# Side-chain substitutions in a minibinder against a bacterial KTSC domain

The binder covered a surface of a bacterial KTSC domain-containing protein made up of several strands, a short helical turn and the ends of the chain. Exposed hydrophobic side chains lay among polar and charged ones, and the 93-residue minibinder met them with two helices and the loop between. Every structure and outcome here was computed, and none comes from a binding measurement.

Target sequence: MKRRPVSSSSLASVGYDEPTSTLEIEFTSGSVYQYFDVPAEVYSDLMSASCLGRFFSRRVRGRYRYLPL

Starting binder: NKLKRIVERFADNFYDLYKQHRKKSNFKEIIKIYAEHLYEKLKKLAPHLSKKLEKAFKRFEKKISKVSDKNVKKAVKLFKKFLKALLKIVAKQ

Predicted starting complex, target first:
Amino acid sequence: MKRRPVSSSSLASVGYDEPTSTLEIEFTSGSVYQYFDVPAEVYSDLMSASCLGRFFSRRVRGRYRYLPL
Amino acid sequence: NKLKRIVERFADNFYDLYKQHRKKSNFKEIIKIYAEHLYEKLKKLAPHLSKKLEKAFKRFEKKISKVSDKNVKKAVKLFKKFLKALLKIVAKQ
């Protein structure tokens, strides 16, 4: 999945595939996760957040089924 | 056909996962989780197909449970058969 680099202490890049509602996150650790059934508005809000790491922790982490890559 | 396009998009995304991750010791588990997510996505979008989708997924689960974690090639073949079964189910829409 194509990802965009982001400015964050914990997230390195973020991608979203709207047809499958799949959010893909590369962390600064090098770990990559896919999150499933993520609404497009959640992706939009993440990319607009003032602190992407905090948004991830509060609104994404533990709320969606995921696949560690 | 929207459902067909979704299955095809998952297949394309799987090809990328395979290229990048096929050598991981847990790649069979990656296939199983990915297949389950596709099954659940289709079930939500087309509840009227739930019985046919479940039958295809349960057959896949039964077969892949018999595959060694080291036999990634066979696990991928089973996943491709599952994708073909899903395409047949959704093409009748």

Each round made substitutions in the best design so far, called the reference, and was compared with it. Residues belong to the binder unless labelled as the target's.

## Round 1: K2→R/N13→L/I33→V

In the first helix, K2 had no stable contact and N13 only grazed target D17 and T20. In the second, I33 rested on target L67. Binding was predicted to be stronger than the starting design's, and this variant became the reference.

R2 stayed free, L13 packed against target D17, T20 and T22, and V33 reached target F36 as well as L67. Y34 gained a hydrogen bond to target Q34 and packing against target L67, while K41 traded a hydrogen bond to target S21 for a salt bridge with target D37. Leucine plausibly suited the threonine methyl groups, though no substitution was isolated.

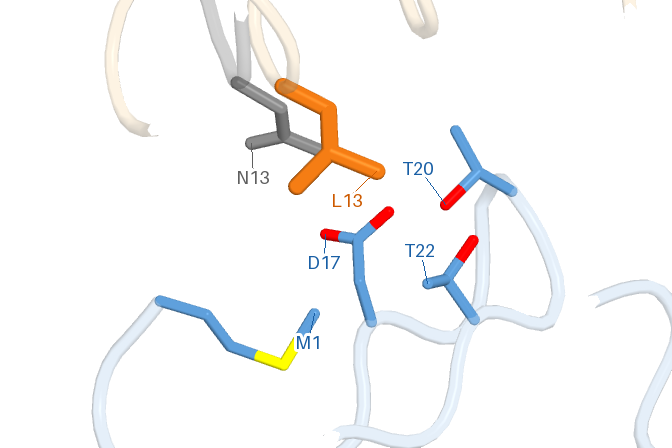
N13→L beside target M1, D17, T20 and T22, with the old side chain gray, the new one orange and target residues blue. Only one of the repeated predictions is pictured each time, with dashes for its possible hydrogen bonds; only those that persist from model to model count as bonds in the text.

## Round 2: L13→D/Q20→N/V33→A

L13 covered target D17, T20 and T22, Q20 brushed target M1, and V33 sat against target F36 and L67. The substitutions badly hurt predicted binding.

No reliable bound arrangement emerged. Aspartate would have put a negative charge beside target D17, and alanine would have covered less of the hydrophobic patch, so either could have contributed.

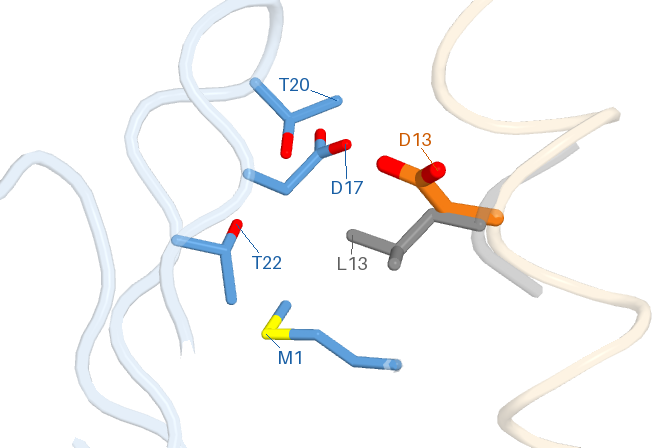
L13→D laid onto the earlier design's pose, with target M1, D17, T20 and T22.

## Round 3: E40→N/K41→L

These second-helix residues formed salt bridges, E40 with target R65 and K41 with target D37. The variant's predicted affinity came out far behind the reference's.

N40 only skimmed target R65, and L41 hardly reached target P19 and T20. Losing both charge pairs with little packing in return was the likely cost.

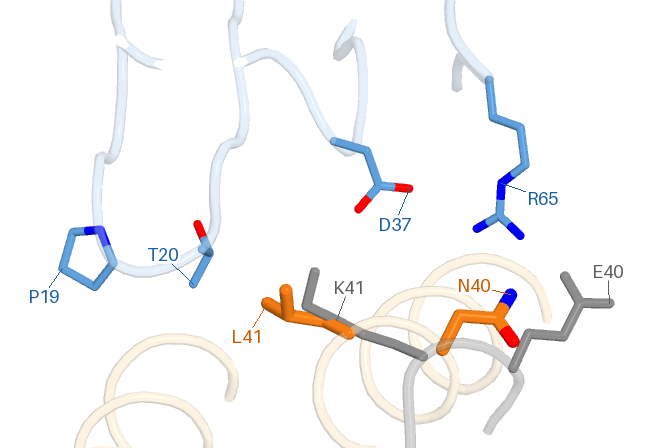
E40→N/K41→L with target P19, T20, D37 and R65.

## Round 4: N26→W/H37→W

N26, at the start of the second helix, lightly touched target P68, and H37 lay against target F36. Given two tryptophans, the model expected greatly diminished binding.

W26 packed on target L69, which K24 stopped packing against. W37 kept target F36 and added a hydrogen bond to target D37. These contacts did not explain the drop, although the bulky rings may have fitted poorly.

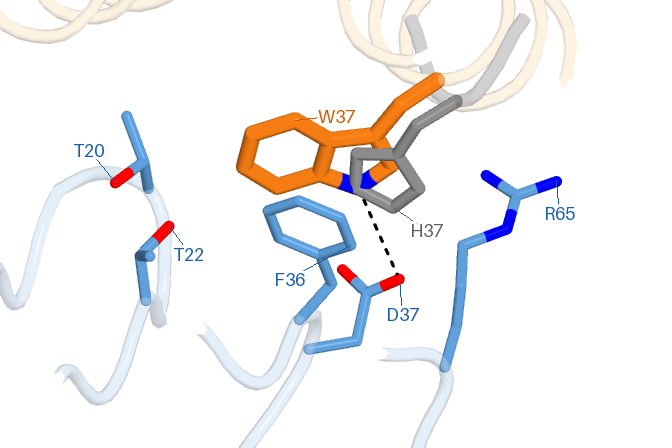
H37→W with target T20, T22, F36, D37 and R65.

## Round 5: Y34→L/E36→V/K41→P

Y34 hydrogen-bonded to target Q34 and packed against target F36 and L67. E36 was in marginal contact with target R65, and K41 paired with target D37. Binding was expected to be much weaker than the reference's.

The model could not place this binder with confidence. Leucine lacks tyrosine's hydroxyl, and proline both removes the charge and tends to disrupt a helix, leaving several possible causes.

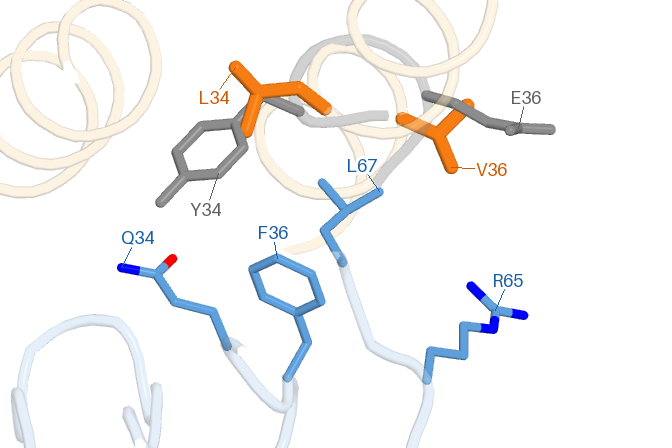
Y34→L/E36→V with target Q34, F36, R65 and L67.

## Round 6: L13→V/Q20→N

L13 lay across target D17, T20 and T22, while Q20 just reached target M1. The pair did heavy damage to predicted binding.

V13 retained only a glancing contact with target D17, N20 had no lasting contact, and the E40 and K41 salt bridges disappeared. Valine was probably too short for this patch, but Q20→N accompanied both replacements of L13 and could have shared the blame.

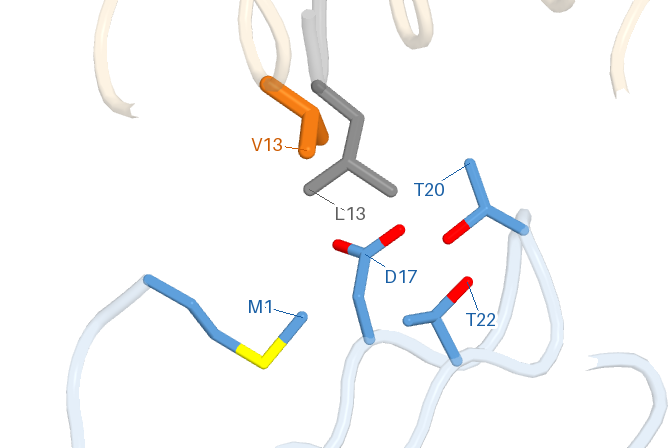
L13→V with target M1, D17, T20 and T22.

## Round 7: H21→W/K41→D

H21, in the connecting loop, leaned on target L69, and K41 bridged to target D37. In predicted affinity, the variant fell well short of the reference.

Its position on the target was too uncertain to assign contacts. Aspartate would have turned an attraction to target D37 into a repulsion, and tryptophan may have crowded the loop.

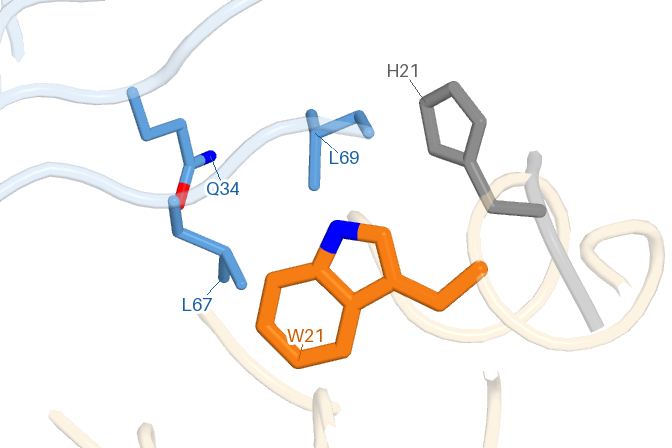
H21→W superimposed on the earlier design's pose, with target Q34, L67 and L69.

## Round 8: N26→K

N26 made only slight contact with target P68. With lysine there, the model expected improved binding, and the variant became the reference.

K26 packed against target L69 and hydrogen-bonded to its backbone, while H21 and K24 lost their contacts with that residue. This lone substitution earned the credit. Lysine probably offered a useful combination of reach and a charged hydrogen-bond donor at the end of the target chain.

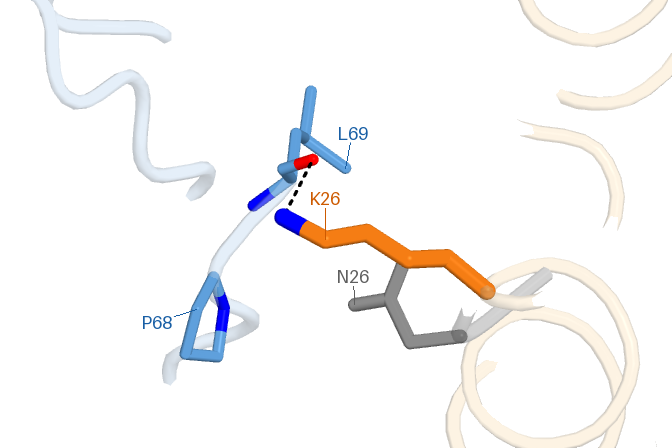
N26→K with target P68 and L69.

## Round 9: F10→S/Q20→Y/K26→M

F10, in the first helix, packed against target T20 and F36. Q20 grazed target M1, and K26 held target L69. Predicted binding was far weaker than the reference's.

S10 scarcely met target T20, Y20 found no steady partner, and M26 only brushed target P68. I30 lost target L69, though L13 gained target M1. Removing an aromatic ring and the lysine's hydrogen bond probably weakened two separate parts of the interface.

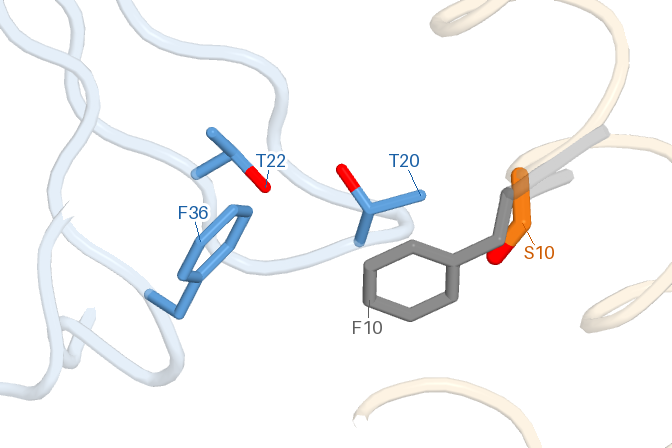
F10→S with target T20, T22 and F36.

## Round 10: H37→V/K44→R

H37 rested against target F36 and R65, while K44, further along the second helix, had no persistent contact. The substitutions helped predicted binding and were carried forward in a new reference.

V37 kept both of histidine's partners, and R44 formed a salt bridge with target D37. R9 gained a salt bridge with target D17 and L13 packed on target M1, while I30 lost target L69. Compact hydrophobic packing and the added charge pair were both plausible contributors.

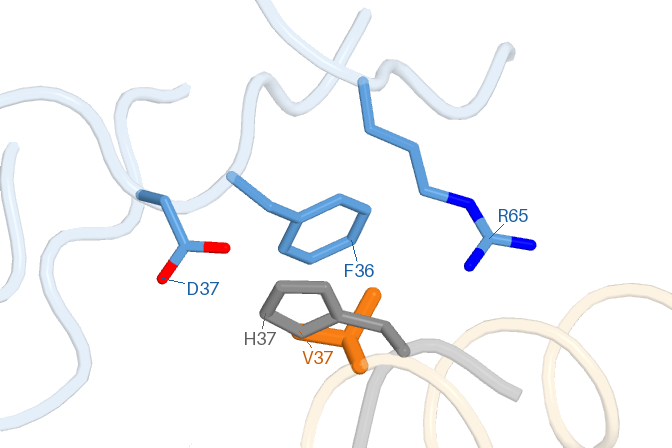
H37→V with target F36, D37 and R65.

## Round 11: D16→E/K23→Y/D69→P

D16, in the first helix, was at the limit of contact with target M1. The loop residues K23 and D69 had no regular partners. Predicted affinity came out about even, so the reference stayed.

E16 hydrogen-bonded to the backbone of target M1, Y23 and I30 packed on target L69, and P69 remained free. L13 lost target T22. The new peripheral contacts either mattered little or were offset.

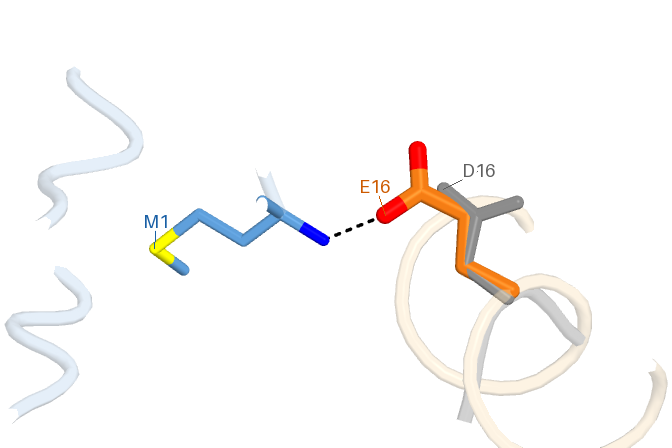
D16→E with target M1.

## Round 12: E8→S

E8 sat in the first helix without a stable target contact. Given serine, the model expected essentially unaltered binding, and the substitution was not kept.

S8 also had no partner, although R5 picked up target P19. Position 8 seemed to contribute little to the interface.

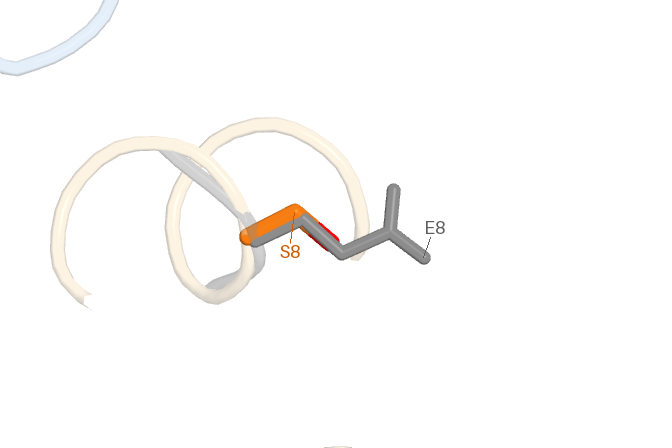
E8→S, with no target residue close enough to be drawn.

## Round 13: L17→K

L17, in the first helix, packed against target L69. The lysine variant was expected to bind more weakly than the reference.

K17 kept that packing and formed a salt bridge with target E24, but it also sat near the positive target R3, and L13 lost target D17. The salt bridge apparently could not pay for replacing a hydrophobic side chain and bringing like charges together.

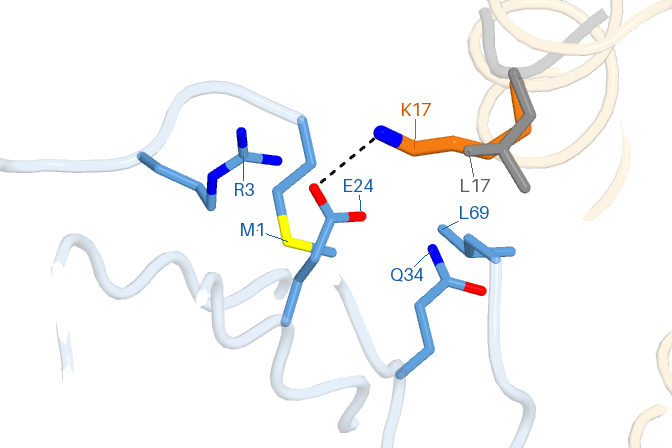
L17→K with target M1, R3, E24, Q34 and L69.

## Round 14: V33→M/E36→D

V33 contacted target F36 and L67, and E36 both packed against target R65 and formed a salt bridge with it. The pair neither helped nor hurt predicted binding appreciably, leaving the reference in place.

M33 kept both partners, D36 kept the salt bridge without the packing, and K41 gained contact with target T20. Preserving hydrophobicity at one position and negative charge at the other seemed sufficient.

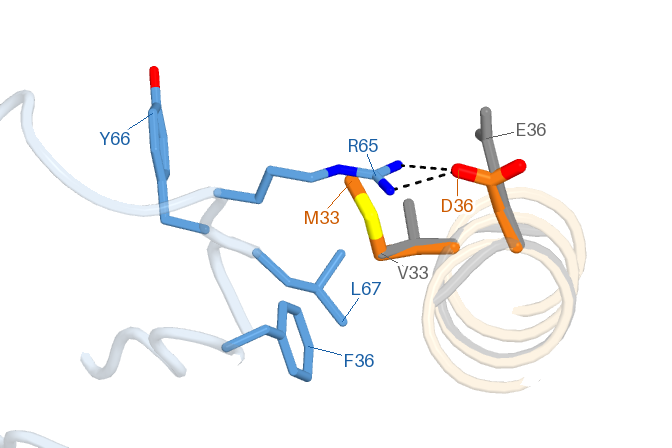
V33→M/E36→D with target F36, R65, Y66 and L67.

## Round 15: R9→Q/D16→E/Y34→R

R9 paired with target D17 and packed on target P19, D16 skimmed target M1, and Y34 engaged target Q34, F36 and L67. The variant's computed affinity trailed the reference's by a wide margin.

Q9 kept only the packing, E16 stayed marginal, and R34 kept only the hydrogen bond to target Q34. K41 lost its salt bridge. K24 and K26 gained hydrogen bonds to the backbone of target L69 and P68, respectively, which presumably could not make up for the lost charge pairs and aromatic ring.

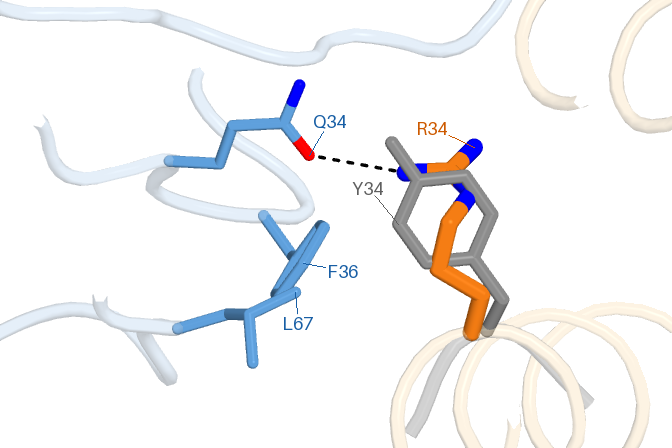
Y34→R with target Q34, F36 and L67.

## Round 16: Y34→R/E36→R/V37→A

Y34 bonded to target Q34 and lay on target F36 and L67, E36 paired with target R65, and V37 touched target F36 and R65. The model expected sharply diminished binding.

This time R34 kept all of tyrosine's partners, but R36 faced the like charge of target R65, and A37 reached only target F36. L13 lost target T22. K41 exchanged its salt bridge for contacts with target T20 and S21, and K24 bonded to the backbone of target L69. The charge reversal was a likely cause, though it was not tested alone.

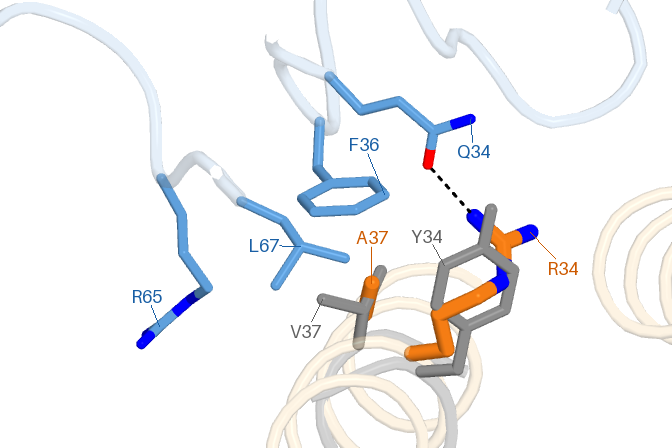
Y34→R/V37→A with target Q34, F36, R65 and L67.

## Round 17: L17→H

L17 provided hydrophobic contact with target L69. With histidine, predicted binding was much weaker than the reference's.

H17 still touched target L69, but L13 lost target D17, V33 lost target F36, and K26 lost its hydrogen bond to the backbone of target L69. Together with the lysine result, this suggested that leucine's shape and nonpolar character helped seat both helices.

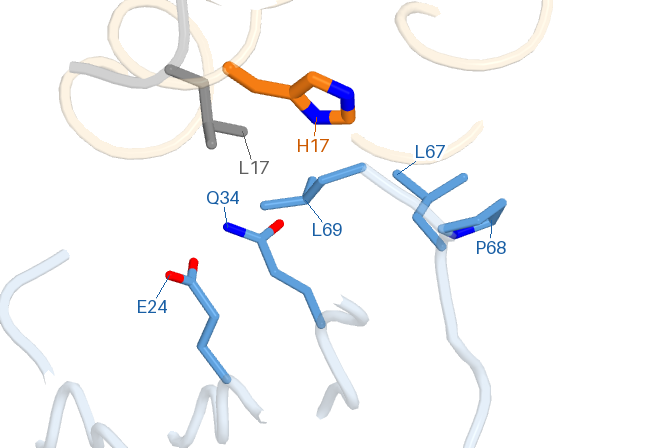
L17→H with target E24, Q34, L67, P68 and L69.

## The resulting design and the target's preferences

The best design was the one from round 10, carrying K2→R/N13→L/N26→K/I33→V/H37→V/K44→R. Its predicted binding was far better than the starting design's, and its interface was modelled with confidence.

Final binder: NRLKRIVERFADLFYDLYKQHRKKSKFKEIIKVYAEVLYEKLKRLAPHLSKKLEKAFKRFEKKISKVSDKNVKKAVKLFKKFLKALLKIVAKQ

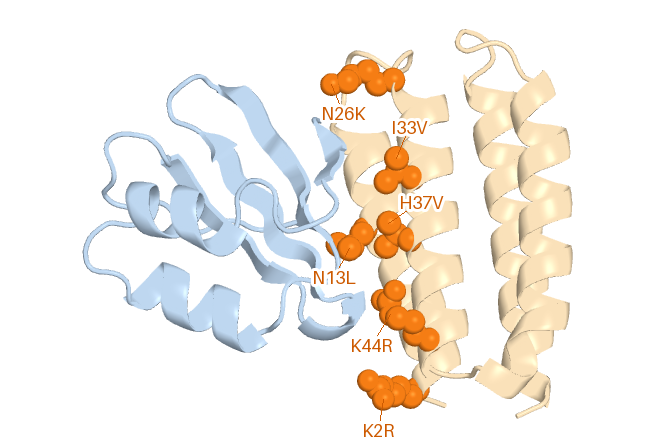
The whole final complex, with the target pale blue, the binder pale orange and side chains that differ from the start as orange spheres.

The predictions favored hydrophobic cover for target F36 and L67, supplied by I30, valine or methionine at 33, a compact V37, and Y34, which also hydrogen-bonded to target Q34. On the first helix, they favored F10 and L13 over the patch around target T20. Near target L69, where H21 also packed, the evidence was most direct, since single substitutions supported leucine at 17 and a lysine at 26 that reached the target backbone.

Around that packing, the favored designs matched the target's charges, with R9 opposite target D17, an acid at 36 opposite target R65, and K41 and R44 opposite target D37. The predictions argued against lysine or histidine at 17 and, from combined substitutions only, against like-charge pairs, small side chains at 10 and 13, losing Y34 or K41, tryptophans at the positions tried, and proline within the second helix. Extra peripheral contacts did not reliably improve predicted binding.